The starting design was a nanobody modelled against a SPOR domain-containing protein from Candidatus Schekmanbacteria. All structures and binding effects described here were inferred by computation, and none was observed experimentally.

Target sequence: MKNSYYTVKVAIFTISKFADSQYESLKKKGYDVYIETVGGFGRKKSYTVGVGEFKSKVEAEKIAETIRTMERLKAEVIDIRF

Starting nanobody: QVQLQESGGGLVQPGGSLRLSCAASGRSFSRYPMSWFRQAPGKEREFVATAGALGTVTFYADSVQGRFTVSRDNAKNTVYLQMNSLKPEDTAVYYCAIRRSLESPGEYAYWGQGTQVTVSS

Predicted structure:
């Protein structure tokens, strides 16, 4: 059984308003965008903006390259293990 | 930070069905990959199913493939586990869990309290 899938990490913010702005911009352009909220022991929360969910790394890399070139944003394919 | 609440467990006969729910609290834009685990008495906790943060990918343990379906309603930040064709070996406490972060390999930071599923004649 495969215990992972891929997503495209676009940005991490410490201020939710900035993550929301990035989310809305990408959503308006048709990307399957989401925000993961992460909190730690007594530390500020962070907000990861991600795009898509893929069983294929090749498919994830295609979306990452689209984001890099069309939106001029950093995009990193990451492996989500479960 | 994140609170998980399972519901829908109960007693059911072999061949029956149950639907479990797991509700997560969080921001309106926050979505978590949500996983179901189960633990039977005297056994280690085992993976059952995962729905990705967007609900567009799903994964299942071999023992439940074809019988269980995981789905999600992102407007309610809720994940469901539809369990069909239940067998006595499905008897367990079922937990939903989410990872500490997308980049934390295999680390589940948040767990629900669990809901009991009992399958017996």

Residues are numbered sequentially along each chain, without an antibody numbering scheme. CDR1 lay against the target's helix at Asp20 and Tyr23 and the strand at Ile35. CDR2 surrounded target Glu53 and touched Tyr5 and Tyr34, while CDR3 crossed the target's sheet from Glu36 to Phe82. Each candidate was made from the best design so far and compared with it.

## Candidate 1

Phe29Val with Gly55Lys was predicted to be deleterious. Phe29 had rested on the target's helix and Ile35, and the Gly55 backbone had hydrogen-bonded to target Glu53. The variant could not be placed reliably, leaving the cause unclear.

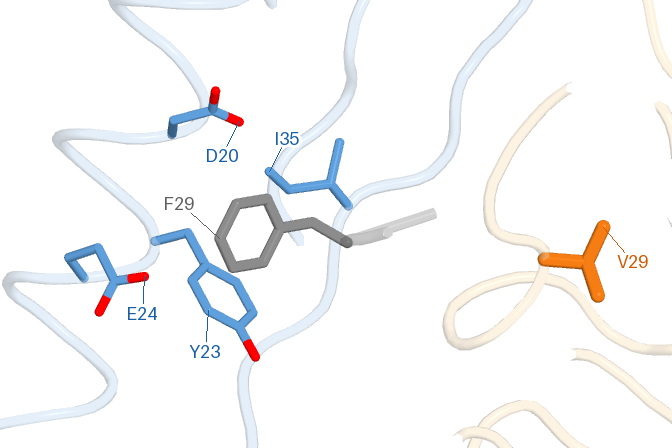
Phe29Val overlaid on the earlier pose near target Asp20, Tyr23, Glu24 and Ile35, with the old side chain gray, the new orange and target residues blue. The close-ups each come from a single predicted structure, whose polar contacts are dashed; the text counts only contacts that most of the models share.

## Candidate 2

Gly52Asp plus Arg99Lys ranked far worse. No dependable pose emerged. Aspartate may have been repelled by target Glu53, or the shorter lysine may have missed arginine's hydrogen bond to the target's Arg81 backbone.

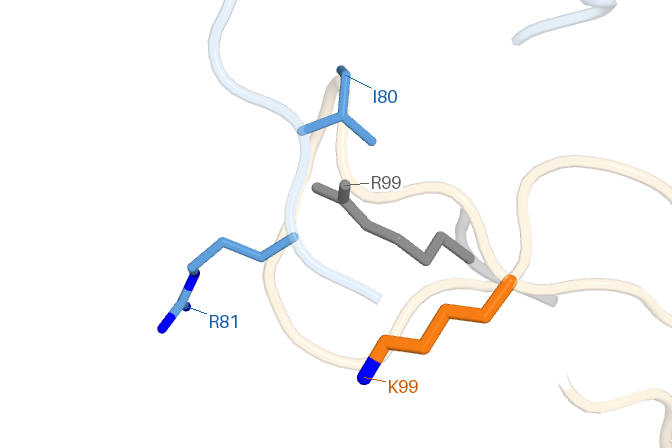
Arg99Lys beside target Ile80 and Arg81.

## Candidate 3

Ala53Val was predicted to be beneficial and was carried forward. Like alanine, valine lay against target Tyr34 and bonded through its backbone to Glu53. Its extra methyl groups plausibly covered the aromatic ring better, although contacts also came and went elsewhere.

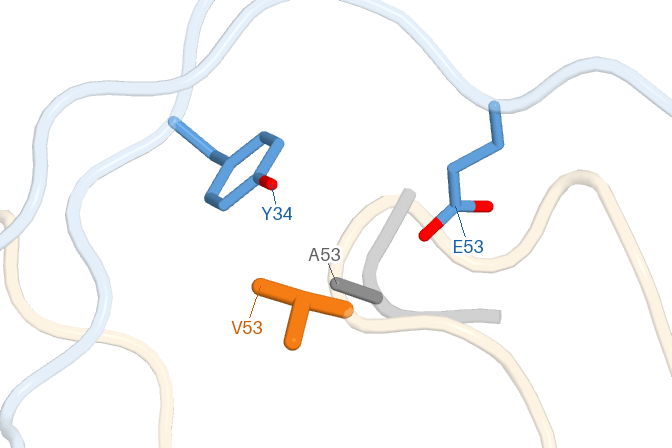
Ala53Val with target Tyr34 and Glu53.

## Candidate 4

Together, Leu54Ile, Thr56Phe, Arg100Met and Leu102Ile were expected to hurt greatly. Ile54 kept leucine's partners, and Met100 removed a positive charge near target Arg43 but made little contact. Phe56 lacked the hydroxyl that had bonded to target Glu53, and Ile102 lost target Tyr34; either loss could have contributed.

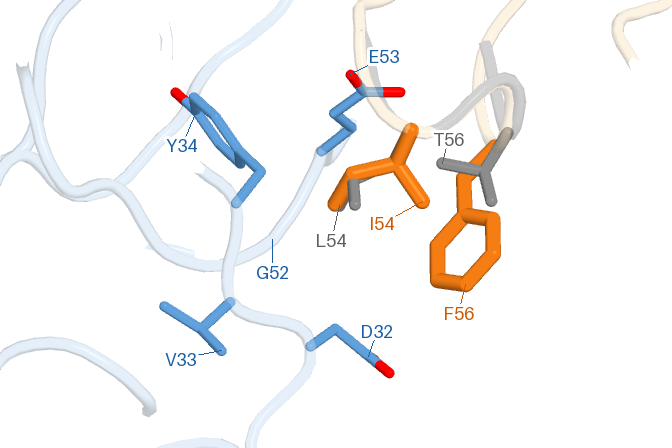
Leu54Ile and Thr56Phe near target Asp32, Tyr34 and Glu53.

## Candidate 5

Gly52Asn and Leu102Tyr proved strongly deleterious in the prediction. Asn52 pressed against target Tyr5, while binder Thr56 and Val57 lost backbone bonds to target Glu53, suggesting a disturbed CDR2. Tyr102 hydrogen-bonded to target Thr48 but gave up leucine's hold on Tyr34 and Glu36.

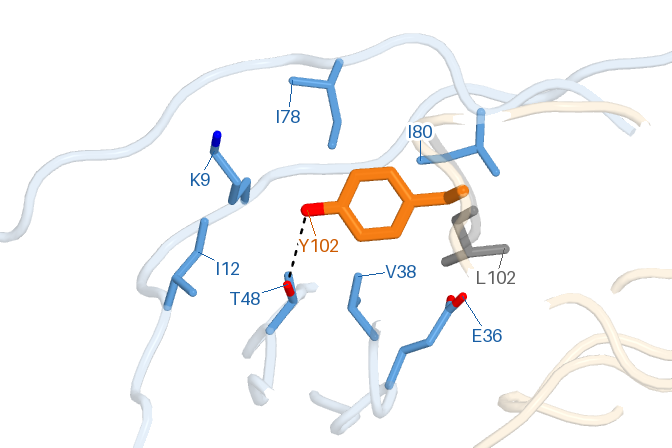
Leu102Tyr among target Glu36, Val38, Thr48, Ile78 and Ile80.

## Candidate 6

Leu102Phe alone ranked worse. The ring reached target Thr7 and Thr48, but the backbone bond to Glu36 disappeared, as did the salt bridge from binder Glu103 to target Lys9. The added bulk apparently cost polar contacts in this pose.

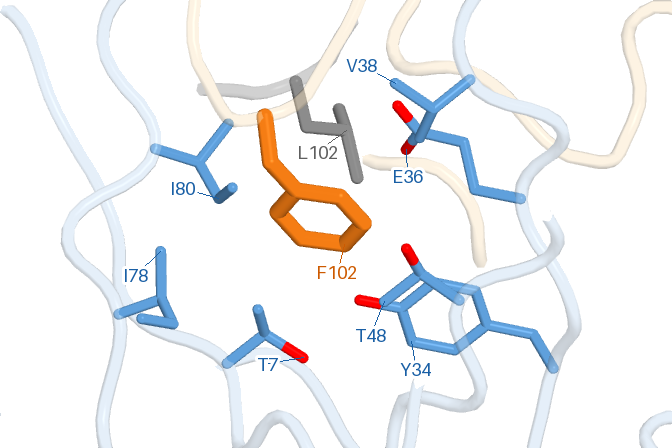
Leu102Phe among target Thr7, Tyr34, Glu36, Thr48 and Ile80.

## Candidate 7

Phe29Arg with Ser101Ala was predicted to be neutral and was not kept. Arg29 formed salt bridges with target Asp20 and Glu24, and Ala101 met target Val38. Lost packing on target Thr37 and Phe41 may have offset these gains.

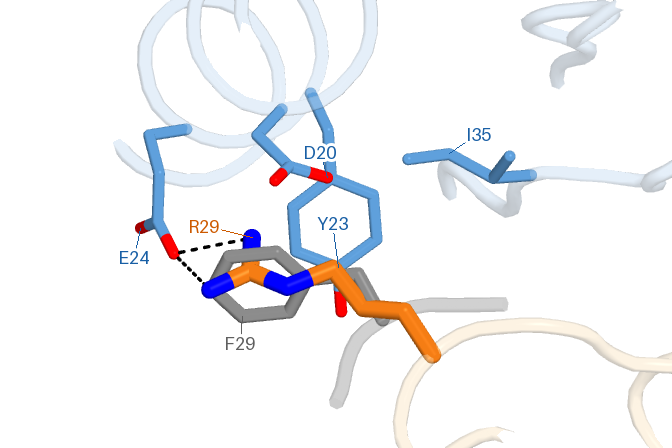
Phe29Arg facing target Asp20, Tyr23, Glu24 and Ile35.

## Candidate 8

A large deleterious effect was predicted for Tyr32Leu with Thr58Ser. Position 58 only grazed target Lys55 in either form. Leu32 contacted target Glu36 instead of Thr37, and several CDR3 residues left target Phe41, hinting that the tyrosine had supported that loop.

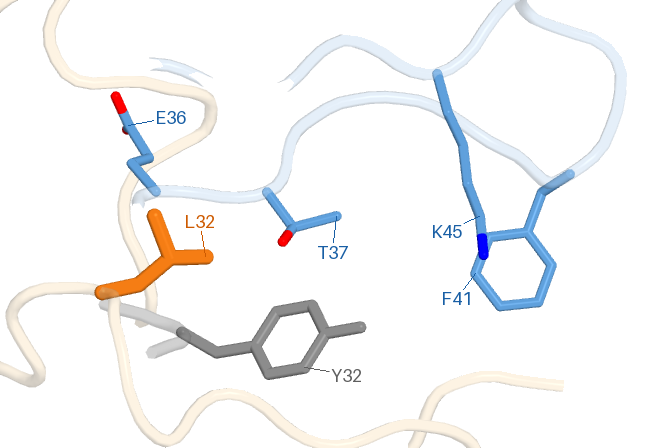
Tyr32Leu near target Glu36, Thr37 and Phe41.

## Candidate 9

Ser30Asn, Leu54Phe, Arg100Ile and Ser101Ile were jointly expected to help, and all were retained. The pose shifted. Asn30 preserved the hydrogen bond to target Thr37, and Phe54 added target Val33 to leucine's partners. Ile100 traded an unfavorable approach to target Arg43 for packing on Glu36 and Val38. Ile101 reached target Tyr5 and Ile80, with a backbone bond to Glu36. Better nonpolar coverage of the sheet was a plausible reason, though no single substitution could be credited.

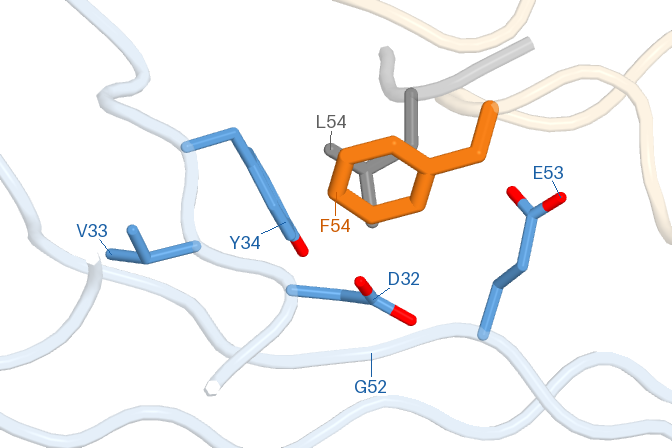
Leu54Phe against target Asp32, Val33, Tyr34, Gly52 and Glu53.

## Candidate 10

On this new background, Leu102Phe ranked about the same, so leucine stayed. Phenylalanine added target Thr7 and Ile78 and this time kept the backbone bond to Glu36, which may explain why it was better tolerated.

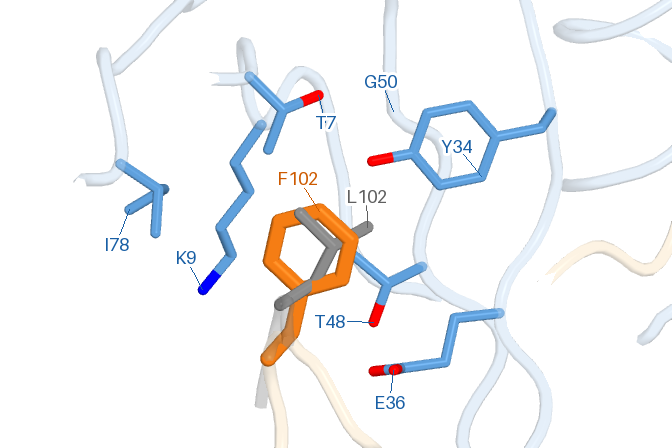
Leu102Phe among target Thr7, Lys9, Tyr34, Glu36 and Ile78.

## Candidate 11

Gly52Pro combined with Thr56Asp was expected to hurt severely. The complex was too uncertain to interpret. Proline could have distorted CDR2, and aspartate put a negative charge where threonine had hydrogen-bonded to the target's acidic Glu53.

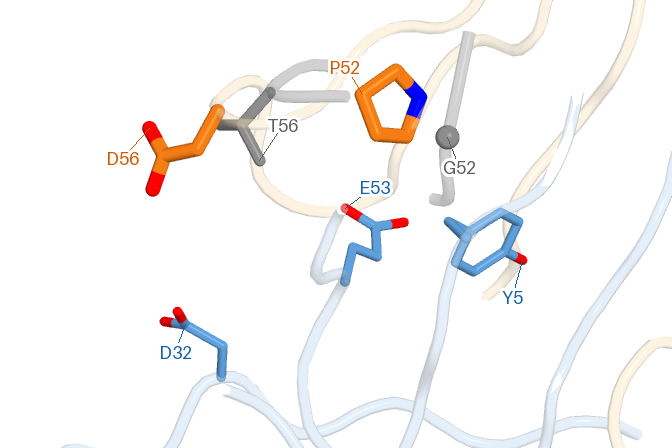
Gly52Pro and Thr56Asp near target Tyr5, Asp32 and Glu53.

## Candidate 12

Phe54Leu and Arg99Lys ranked worse. In a shifted pose, Leu54 no longer reached target Val33. Lys99 only brushed target Phe82, whereas arginine had lain on Ile80 and Phe82 and bonded to the Arg81 backbone. Both smaller side chains seemed to fit less fully.

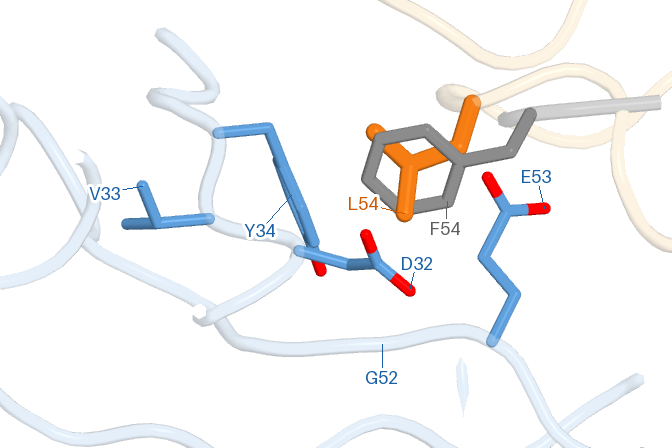
Phe54Leu beside target Asp32, Val33, Tyr34 and Glu53.

## Candidate 13

The pair Phe54Arg and Ile100His was predicted to be highly deleterious. No credible binding arrangement was found. Both substitutions put polar groups where hydrophobic side chains had covered the target, around Tyr34 and Val38 respectively.

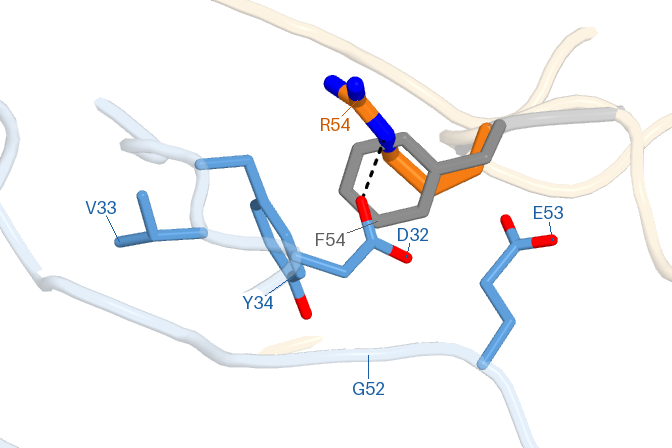
Phe54Arg near target Asp32, Tyr34 and Glu53.

## Candidate 14

By itself, Leu102Pro ranked far worse. Leucine had nestled among target Lys9, Tyr34, Glu36 and Thr48; proline touched only Val38. The backbone bond to Glu36 was lost, consistent with proline's lack of an amide hydrogen, and binder Ile100 and Ile101 also shed contacts.

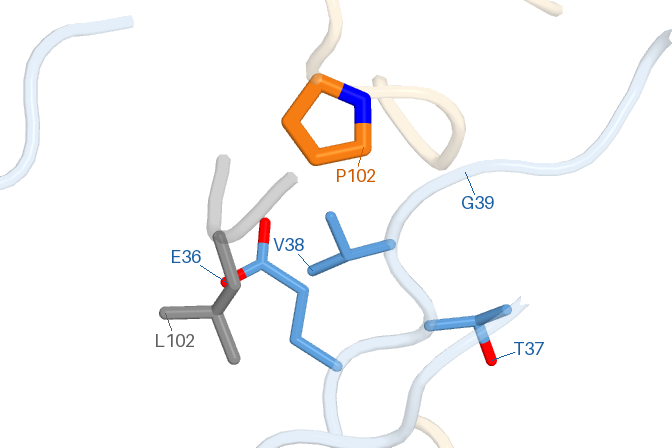
Leu102Pro near target Glu36 and Val38, with the old binder overlaid on the new pose.

## Candidate 15

Ser35Trp, Ile100Val, Ile101Thr and Pro105Ile were expected to hurt considerably. Trp35 gained packing on target Ile80 and Phe82, but Val100 drew back from target Glu36 and Val38, Thr101 kept only its backbone bond, and Ile105 lost proline's contact with target Ile80. Thinner CDR3 packing probably outweighed the gain.

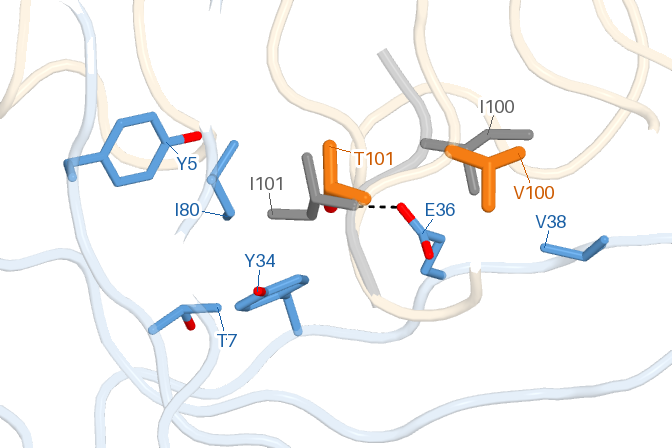
Ile101Thr and Ile100Val near target Tyr5, Glu36, Val38 and Ile80.

## Candidate 16

The combination of Phe29Tyr, Phe54Leu, Leu102Ile and Tyr108Glu ranked far worse. As the pose moved, Tyr29 left the target's helix, Leu54 lost target Val33, and Ile102 abandoned the sheet for target Arg43. Glu108 made no lasting contact, though tyrosine had contributed little there. The losses were too widespread to assign to one substitution.

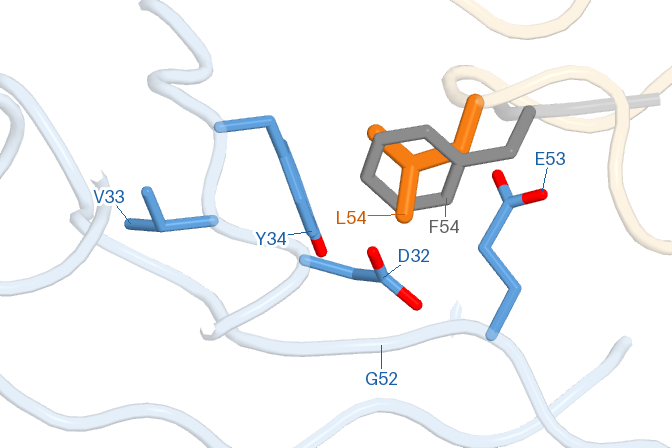
Phe54Leu with target Asp32, Val33, Tyr34 and Glu53.

## Candidate 17

Arg31Tyr, Phe54Asn, Gly55Arg and Leu102Lys were predicted to be strongly deleterious. The binder's position was unresolved. Arg31, Phe54 and Leu102 had all contacted target Tyr34, and Gly55 had bonded to target Glu53, so much of the interface was altered at once.

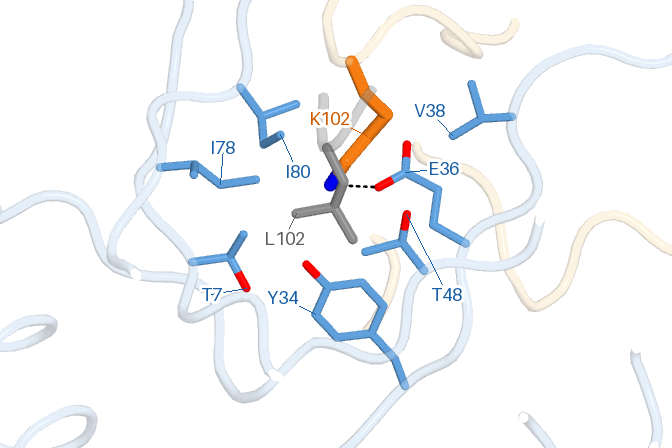
Leu102Lys near target Tyr34, Glu36 and Thr48.

## Candidate 18

The single substitution Phe59Val was expected to hurt. The ring had spanned target Asn3, Ser4, Tyr5, Lys55 and Phe82, whereas valine reached only Asn3. This broad patch appeared to need a larger side chain.

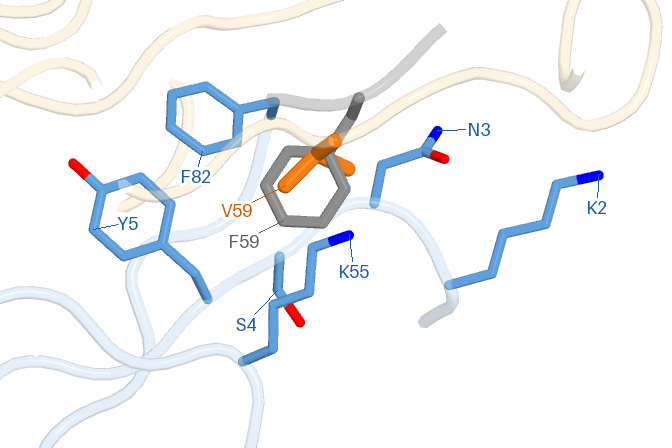
Phe59Val near target Asn3, Tyr5, Lys55 and Phe82.

## Candidate 19

Phe29Ser with Pro33Ile ranked better and was adopted. Ser29 gave up some packing but retained target Tyr23 and the backbone pairing with Ile35. Ile33 met target Tyr5 and Phe82, as proline had. New hydrogen bonds, from binder Asn30 to the target's Ile35 backbone and from the Leu102 backbone to target Lys9, suggested better-seated loops, but the substitutions were not tested separately.

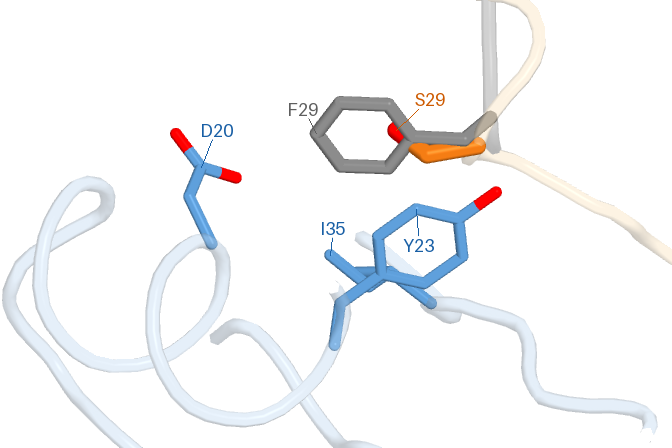
Phe29Ser beside target Asp20, Tyr23 and Ile35.

## Final design and target preferences

Candidate 19 was the best design overall. It carried Phe29Ser, Ser30Asn, Pro33Ile, Ala53Val, Leu54Phe, Arg100Ile and Ser101Ile, ranked far better than the start, and had a confidently predicted interface.

Final nanobody: QVQLQESGGGLVQPGGSLRLSCAASGRSSNRYIMSWFRQAPGKEREFVATAGVFGTVTFYADSVQGRFTVSRDNAKNTVYLQMNSLKPEDTAVYYCAIRIILESPGEYAYWGQGTQVTVSS

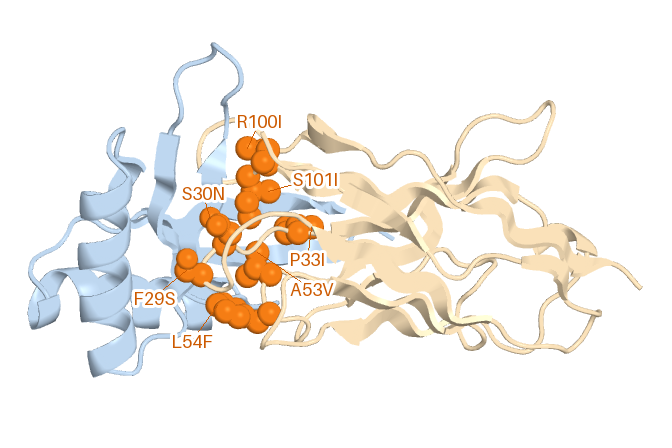
The final complex, with the target pale blue, the binder pale orange and side chains that differ from the start as orange spheres.

The predictions favored hydrophobic coverage of the target's sheet, anchored by backbone hydrogen bonds to its Ile35, Glu36 and Glu53. In CDR2, this meant Val53 and Phe54 over target Tyr34, the Thr56 hydroxyl at target Glu53, and a large ring at position 59 against target Tyr5 and Phe82. In CDR3, it meant Arg99 reaching the target's Arg81 backbone, isoleucines at 100 and 101, and leucine at 102, where phenylalanine was neutral at best. In CDR1, position 29 did not require a ring, and Ile33 suited target Tyr5 and Phe82.

The clearest substitutions to avoid were proline at binder position 102 and valine at 59. The predictions also disfavored replacing binder Gly52 or Gly55, shortening Arg99, and placing polar residues at 54, although those were tested only alongside other substitutions.